Interviewer: An isoleucine on one of the target's helices offers a hydrophobic surface next to a lysine. The target is the sporulation initiation factor Spo0A C-terminal domain-containing protein from a Clostridiales bacterium, possibly just one domain of it.

Target sequence: MNEKELFHMRKIIKLTLIKIGIRCDLIGFVYLCYAVELVILDPELSFHLCKELYVKIGEKFNVAKTSSIERSIRHAIDIAQVEKNFLILNEMFGSLLYSINDKPTSGELIRLVAEYYRLGLYKEQLKIN

Starting minibinder, 68 residues: NLNLRPLSDEEWEALRQEPQAFVNESGELAAEYFREEGDEERLRALYEAFARGEFSREFEETRRETDQ

Co-folded model of the target and the binder:
């Protein structure tokens, strides 16, 4: 993947998380952006959060404990749930993924955002380009 | 920072009419998205976070890491 394609992908990831309601002023937003990028490039990572995915995030951002990364991501998800439930994911995917009181796990959110990108759903739902 | 505070209604109205540019790419994207959606509540919260310096610290850390 060249630099232009990577820049475009990163912009889409950011806008997708913003649309979902993850606040971009939280460190968990930064971790989620990179986590989604890694999973788009290597989908197997989404099934090995503590062992592989979070280790890679920790290396990039100089974070020693993977538990700190998980807590930061969970915090971002919890804040988004308080302000807006995750029903928007049902609309984004056109299917019944979550009820009004549900929130995704960290892995679920990462995989859903990566899938949203892979399916090209952003092309009709986000004003990019 | 002792200078940071919530925006008054007058300050918010001024920023809504004449937005300040964010130095943080994610903040700029969020501001544009919220304006297009008409989500004034989230746009105001975004400017308050910017005024508290939170975006500046996060932006510097993220930029420094990517410039390695």
């Amino acid at each position: 993947m060249n630099e232009k394609e990577l820049f475009h992908m990163r912009k889409i990831i950011k806008l997708t998380l913003i649309k979902i309601g993850i606040r971009c002023d939280l460190i968990g937003f930064v971790y989620l952006c990179y986590a989604v990028e890694l999973v788009i490039l290597d989908p197997e990572l989404s099934f090995h959060l503590c062992k592989e995915l979070y280790v890679k995030i920790g290396e990039k951002f100089n974070v020693a404990k993977t538990s700190s990364i998980e807590r930061s991501i969970r915090h971002a998800i919890d804040i988004a749930q308080v302000e807006k439930n995750f029903l928007i994911l049902n609309e984004m995917f056109g299917s019944l993924l979550y009820s009004i009181n549900d929130k995704p796990t960290s892995g679920e959110l990462i995989r859903l955002v990566a899938e949203y990108y892979r399916l090209g759903l952003y092309k009709e739902q986000l004003k990019i380009n | 920072n002792l200078n940071l505070r919530p925006l008054s209604d007058e300050e918010w109205e001024a920023l809504r009419q004449e937005p300040q540019a964010f130095v943080n790419e994610s903040g700029e994207l969020a501001a544009e998205y919220f304006r297009e959606e008409g989500d004034e509540e989230r746009l105001r919260a975004l400017y308050e976070a910017f005024a508290r310096g939170e975006f500046s610290r996060e932006f510097e850390e993220t930029r420094r890491e990517t410039d390695q």

How do they meet?

Designer: Every structure and every shift in binding here comes from computation, not measurement. The binder's first helix lays Ala30, Tyr33 and Phe34 against that isoleucine, target Ile18, while its second and third helices reach target Asp25.

Interviewer: What happens with Ala30 to Val in the first helix and Glu58 to Ala in the third?

Designer: Predicted affinity falls sharply, so the starting design remains the parent sequence. Binder Ala30 rests on target Ile18, and Glu58 grazes target Asp25, Leu26 and Ile27. The variant has no reliable pose, so crowding by valine is only a possibility.

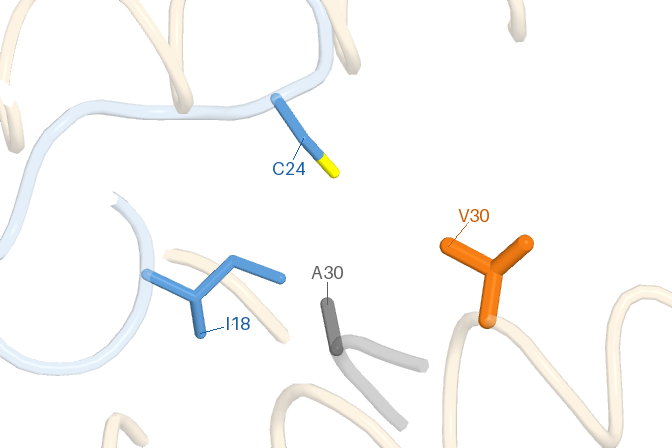
Ala30 to Val laid onto the earlier pose, with the old side chain gray, the new one orange, and target Ile18 and Cys24 blue. Each close-up shows one of several predicted models, with close polar atoms joined by dashes; a bond that most other predictions lack is treated as absent in the text.

Interviewer: And Glu58 to Lys with Thr62 to Val, both in the third helix?

Designer: This variant scores above the parent sequence and replaces it. The pose shifts, but neither new side chain holds a steady target contact. Removing a negative charge near target Asp25 may help, though the contacts leave the gain unexplained.

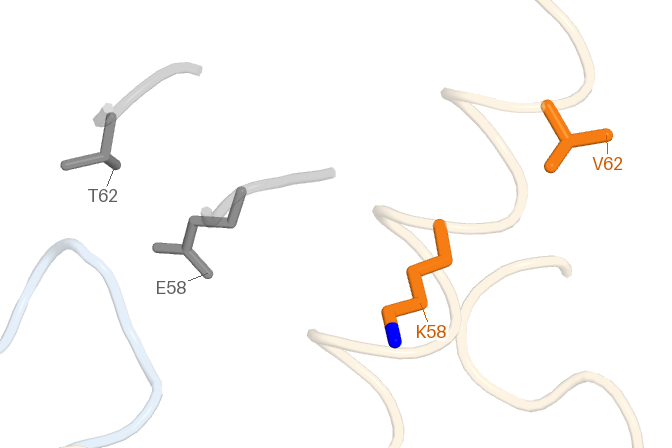
Glu58 to Lys and Thr62 to Val, with the old binder laid onto the new pose.

Interviewer: What about Ala30 to Ile and Glu36 to Val in the first helix?

Designer: That pair is predicted to bind far more weakly and is dropped. Binder Glu36 only brushes target Lys127, whereas Ala30 sits against target Ile18. Again no dependable pose emerges, hinting that position 30 has little room.

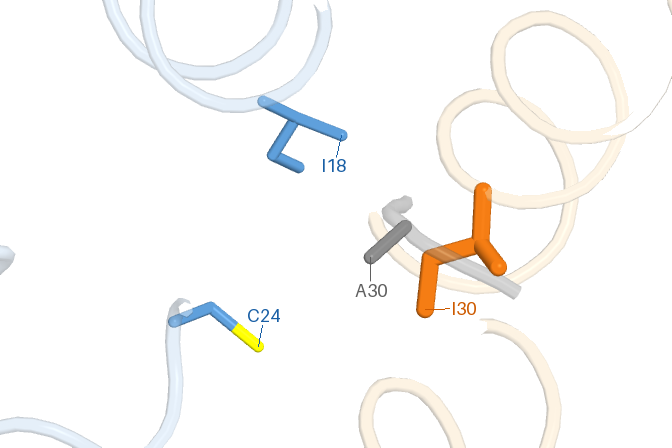
Ala30 to Ile beside target Ile18 and Cys24.

Interviewer: How does Gly27 to Phe in the first helix fare with Arg42 to Lys in the second?

Designer: It scores far below the parent sequence. Binder Arg42 hydrogen-bonds to the backbone of target Glu83 and leans on Lys84; lysine merely skims Glu83. Gly27 lightly touches target Cys24, but phenylalanine finds no lasting partner, and the pose moves. Either substitution could be responsible.

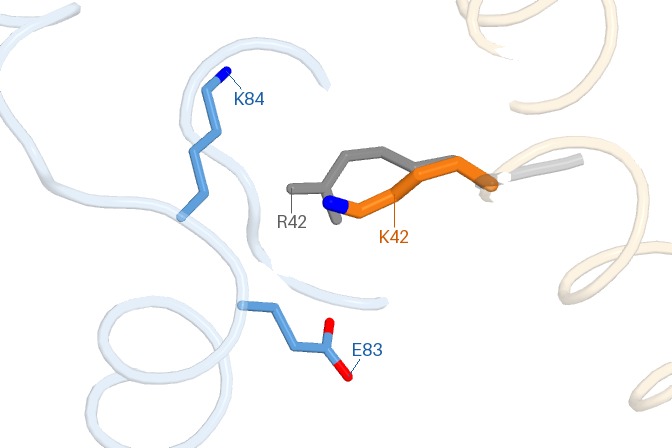
Arg42 to Lys with target Glu83 and Lys84.

Interviewer: Suppose the third helix takes Lys58 to Gln and Glu60 to Asp?

Designer: Predicted affinity rises greatly, and both are carried forward. Where lysine has no stable contact, Gln58 nestles against target Leu26 and Ile27 and hydrogen-bonds to the Ile27 backbone and His75. Its neutral amide can both donate and accept hydrogen bonds, which plausibly suits this spot. Position 60 stays off the target, though its share isn't isolated. The pose also shifts, bringing binder Leu2 onto target Val55 and Gly58.

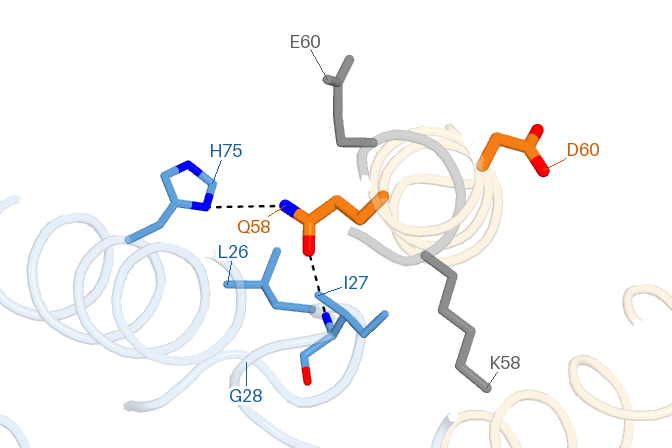
Lys58 to Gln and Glu60 to Asp, with the old binder laid onto the new pose, and target Leu26, Ile27, Gly28 and His75.

Interviewer: What of Pro19 to Gln in the first helix and Asp67 to Leu in the third?

Designer: The variant is predicted to bind more tightly and becomes the parent sequence. Proline only grazes target Val30 and Phe61, while glutamine settles against Phe61 and restores a backbone NH, which may suit the helix. Position 67 has no steady contact either way. The gain comes despite binder Glu25 losing its salt bridge to target Lys14.

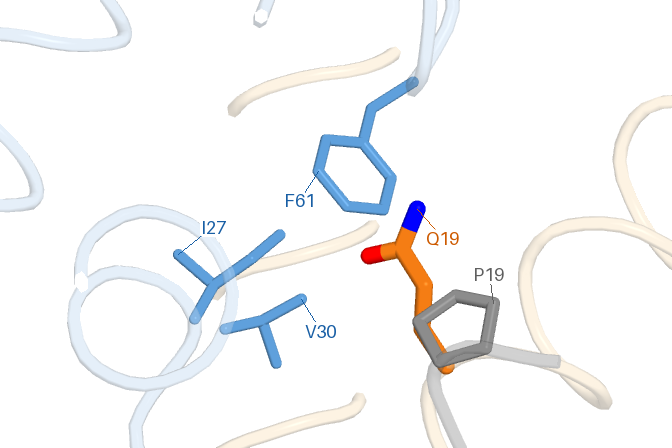
Pro19 to Gln near target Ile27, Val30 and Phe61.

Interviewer: And Leu2 to His in the opening loop, with Gln58 to Trp?

Designer: Predicted affinity falls, so neither stays. Histidine keeps target Val55 and Ala64 and adds hydrogen bonds to the target backbone, but gives up leucine's contacts with Gly58 and Glu59. Tryptophan lies against target Ile27 and His75 without glutamine's hydrogen bonds. Either loss could matter.

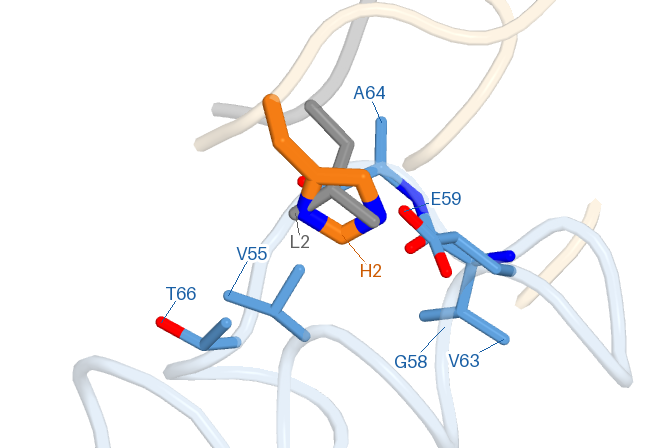
Leu2 to His among target Val55, Gly58, Glu59, Val63 and Ala64.

Interviewer: What follows from Leu4 to His in that loop and Ser26 to Met in the first helix?

Designer: The pair scores below the parent sequence. Binder Leu4 spans target Asn62, Val63 and Ala64, while histidine retains only Ala64. Methionine keeps serine's contacts with target Cys24 and Phe29 and adds Lys14. That extra reach may not offset a looser loop.

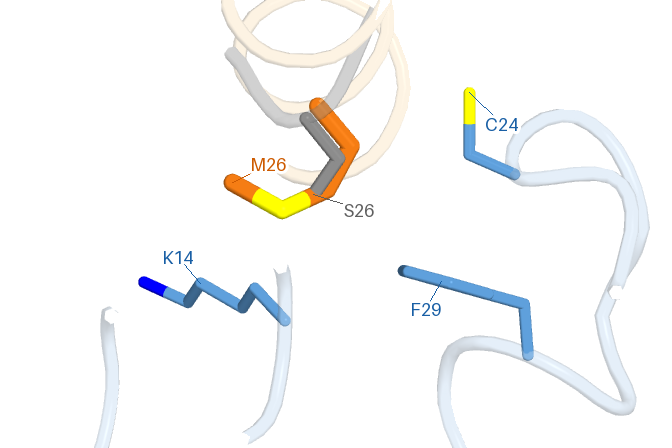
Ser26 to Met with target Lys14, Cys24 and Phe29.

Interviewer: How about Trp12 to Tyr in the first helix, plus Arg42 to Tyr?

Designer: Predicted affinity falls steeply. Binder position 12 loses its hold on target Asn62. Tyr42 removes a like-charge pairing with target Lys84, lies against Glu83 and Lys84, and hydrogen-bonds to the Gly21 backbone. Elsewhere, though, binder Phe55 and Gln58 lose hydrogen bonds to target Asp25 and His75 respectively, perhaps outweighing those gains.

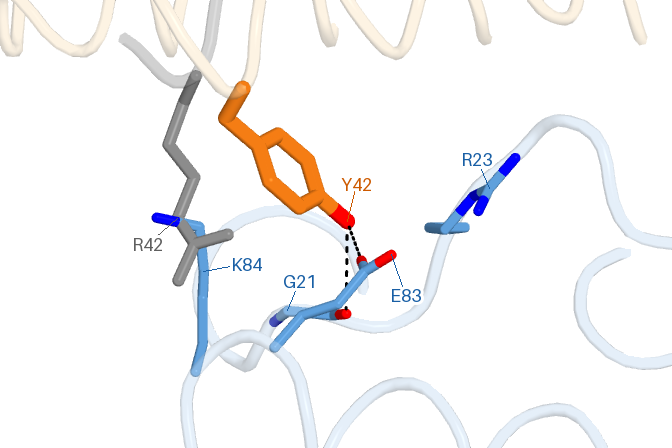
Arg42 to Tyr near target Gly21, Arg23, Glu83 and Lys84.

Interviewer: And Arg42 to Gln with Phe50 to Met, both in the second helix?

Designer: They score about level with the parent sequence, which stays. Gln42 sheds both the contact and the possible repulsion with target Lys84. Met50 keeps phenylalanine's contact with target Asp25 but not Cys24. Neither original side chain seems essential.

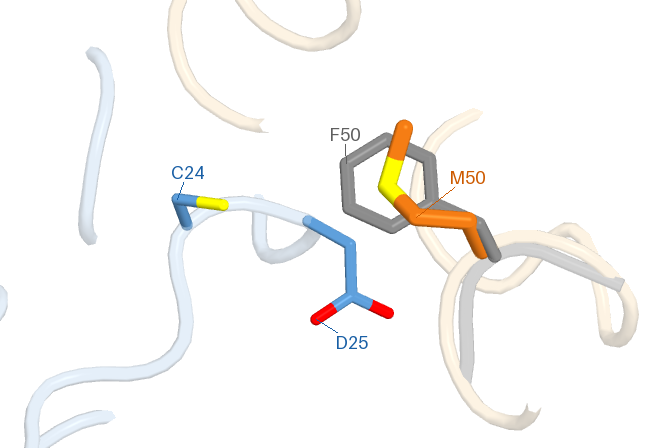
Phe50 to Met beside target Cys24 and Asp25.

Interviewer: What does Ala30 to Glu do alongside Phe59 to Tyr in the third helix?

Designer: The variant is predicted to bind much more weakly, with no trustworthy pose. In the parent sequence, Ala30 meets target Ile18 and Phe59 meets target Ile27. Both substitutions add polarity at hydrophobic contacts, and glutamate adds bulk, so either may fit poorly.

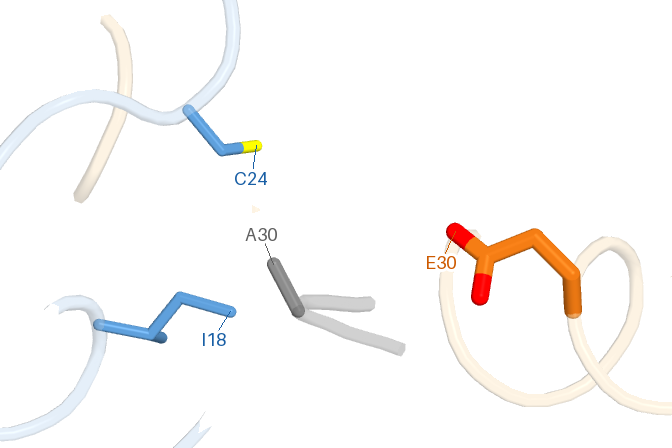
Ala30 to Glu laid onto the earlier pose, with target Ile18 and Cys24.

Interviewer: Further along the third helix, what about Val62 to Ile and Thr66 to Asn?

Designer: Predicted affinity hardly moves, and neither is kept. Ile62 retains target Val63 but loses Ile27. Asn66 preserves threonine's hydrogen bond to the backbone of target Ala64 and adds another to that of Asn62. An added hydrogen bond need not bring a net gain.

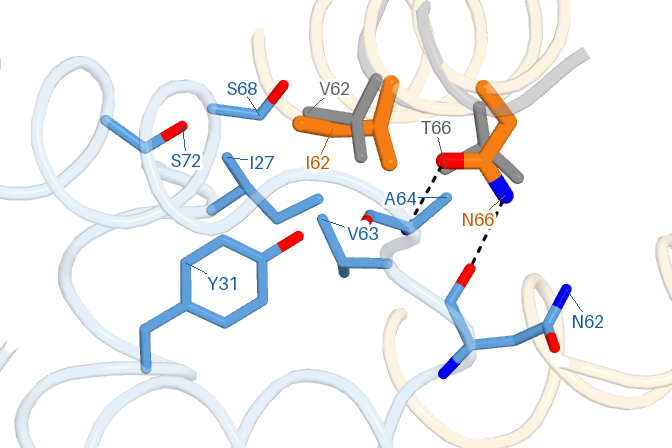
Val62 to Ile and Thr66 to Asn near target Ile27, Asn62, Val63 and Ala64.

Interviewer: And Gln19 to Val together with Ala30 to Val?

Designer: This scores far below the parent sequence. Val19 touches target Val30 as well as Phe61, and the binder's Val30 reaches target Cys24 as well as Ile18. However, binder Phe34 comes off Ile18. A branched residue at position 30 may wedge the helix away, consistent with the earlier enlargements there.

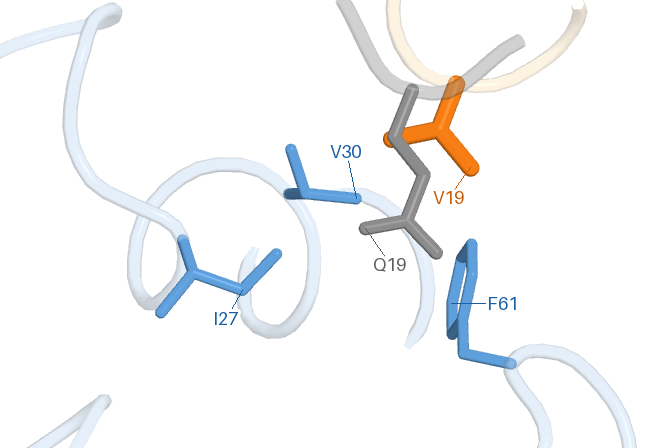
Gln19 to Val with target Ile27, Val30 and Phe61.

Interviewer: What about Asn1 to Ser at the binder's tip and Phe22 to His in the first helix?

Designer: Predicted binding is essentially unchanged, so the parent sequence stands. Asparagine rests on target Lys65, which serine only brushes. Histidine keeps phenylalanine's contacts with target Lys14, Phe29, Val30 and Cys33, suggesting that a more polar ring can fill the same space.

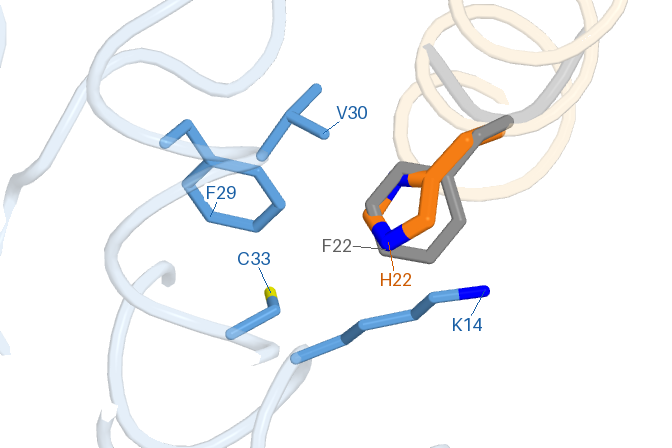
Phe22 to His among target Lys14, Phe29, Val30 and Cys33.

Interviewer: How do Gln19 to Leu and Thr66 to Trp fare?

Designer: They bring a large fall in predicted affinity. Binder position 19 moves from target Phe61 to Cys24 and Phe29. Trp66 loses threonine's bond to target Ala64 and just grazes Asp25, while binder Leu2 leaves target Val55, Gly58 and Glu59. Tryptophan's bulk may displace the binder, but leucine could contribute.

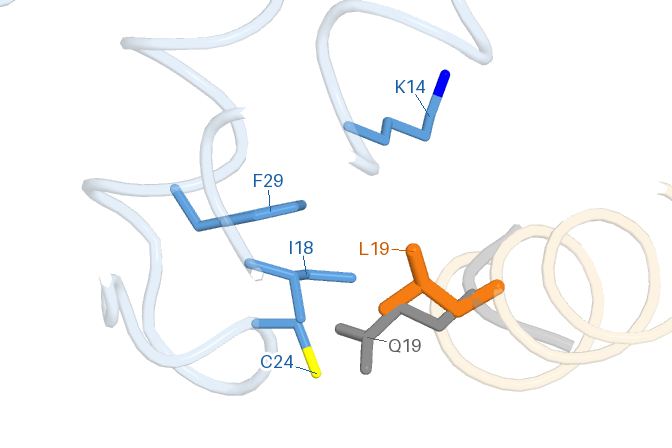
Gln19 to Leu, with the old binder laid onto the new pose, and target Lys14, Ile18, Cys24 and Phe29.

Interviewer: In the second helix, what of Phe50 to Tyr and Arg52 to Lys?

Designer: The variant scores about the same and isn't adopted. Tyrosine stays against target Cys24 and Asp25 and adds a hydrogen bond to the Cys24 backbone. Lysine avoids arginine's close approach to the like-charged target Arg23. The contacts don't explain why no gain follows.

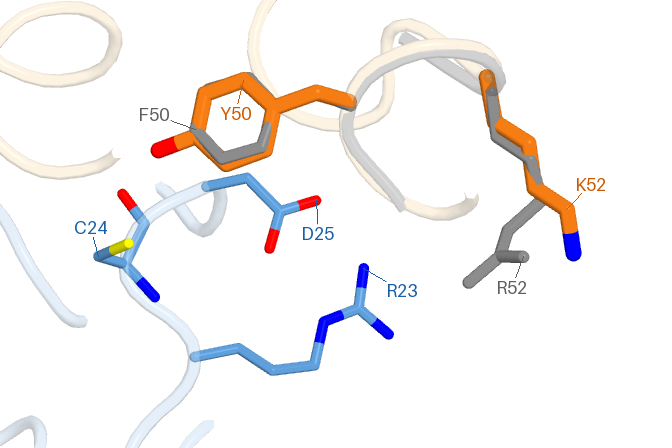
Phe50 to Tyr and Arg52 to Lys beside target Arg23, Cys24 and Asp25.

Interviewer: And Ser56 to Glu with Leu67 to Glu in the third helix?

Designer: Predicted affinity holds roughly steady, leaving the parent sequence in place. Neither position engages the target consistently before or after, so the new charges probably face solvent.

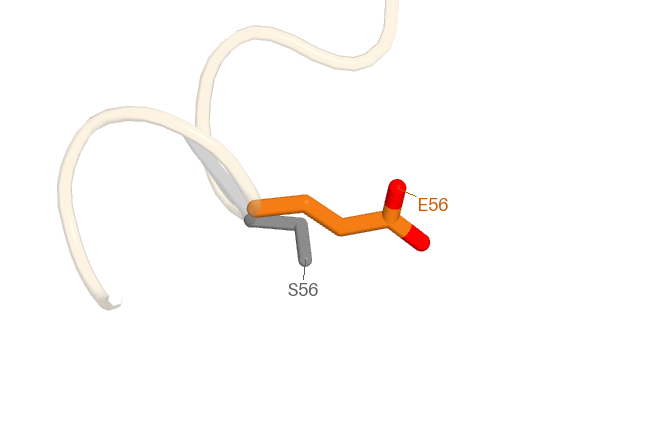
Ser56 to Glu, with no target residue near enough to draw.

Interviewer: What happens with Gln19 to Met and Thr66 to Asn?

Designer: The pair is predicted to bind about as tightly as the parent sequence and isn't carried forward. Methionine keeps target Phe61 and also reaches Ile27 and Val30, while Asn66 again bonds to the backbones of target Asn62 and Ala64. Hydrophobicity at position 19 therefore seems an insufficient explanation for the valine and leucine variants.

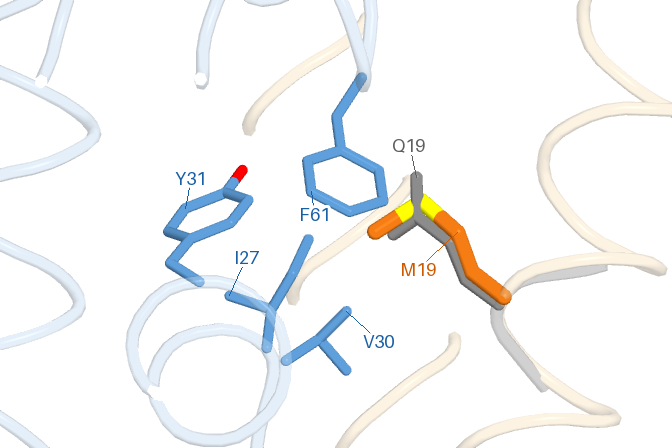
Gln19 to Met near target Ile27, Val30, Tyr31 and Phe61.

Interviewer: Which design comes out best overall?

Designer: The one carrying Pro19 to Gln, Glu58 to Gln, Glu60 to Asp, Thr62 to Val and Asp67 to Leu. It scores far above the start, with a confidently predicted interface.

Its sequence: NLNLRPLSDEEWEALRQEQQAFVNESGELAAEYFREEGDEERLRALYEAFARGEFSRQFDEVRRETLQ

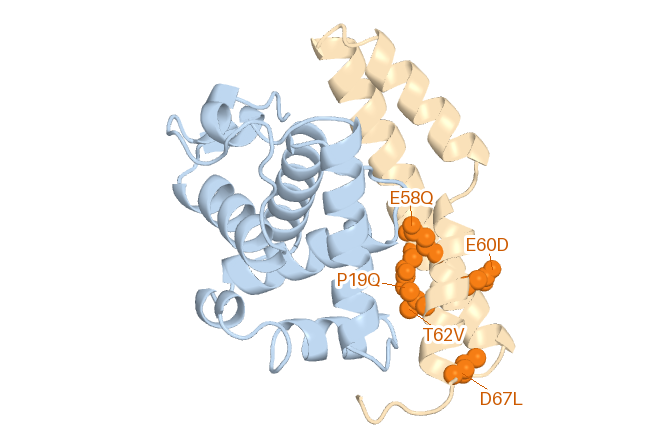
The whole final complex, with the target pale blue, the binder pale orange and side chains that differ from the start as orange spheres.

Interviewer: So what does this target want from a binder?

Designer: The predictions favor a first helix with small Ala30 and aromatic Tyr33 and Phe34 around target Ile18. They also favor a ring at binder position 22 against target Phe29 and Val30, and a flexible glutamine or methionine at 19 against target Phe61.

In the third helix, they favor Gln58 hydrogen-bonding to target His75 and the Ile27 backbone, with hydrophobic Phe55, Phe59 and Val62 around that isoleucine. Binder Glu61 and Glu65 pair with target Arg71, though no variant tests them. A small polar residue at 66 suits the backbone of target Ala64, and leucines at 2 and 4 hold the opening loop nearby.

They disfavor enlarging Ala30, placing tryptophan at 58 or 66, and trading established contacts for new ones. Because the substitutions come in pairs, each preference is an inference, and the most consistent is to keep position 30 small.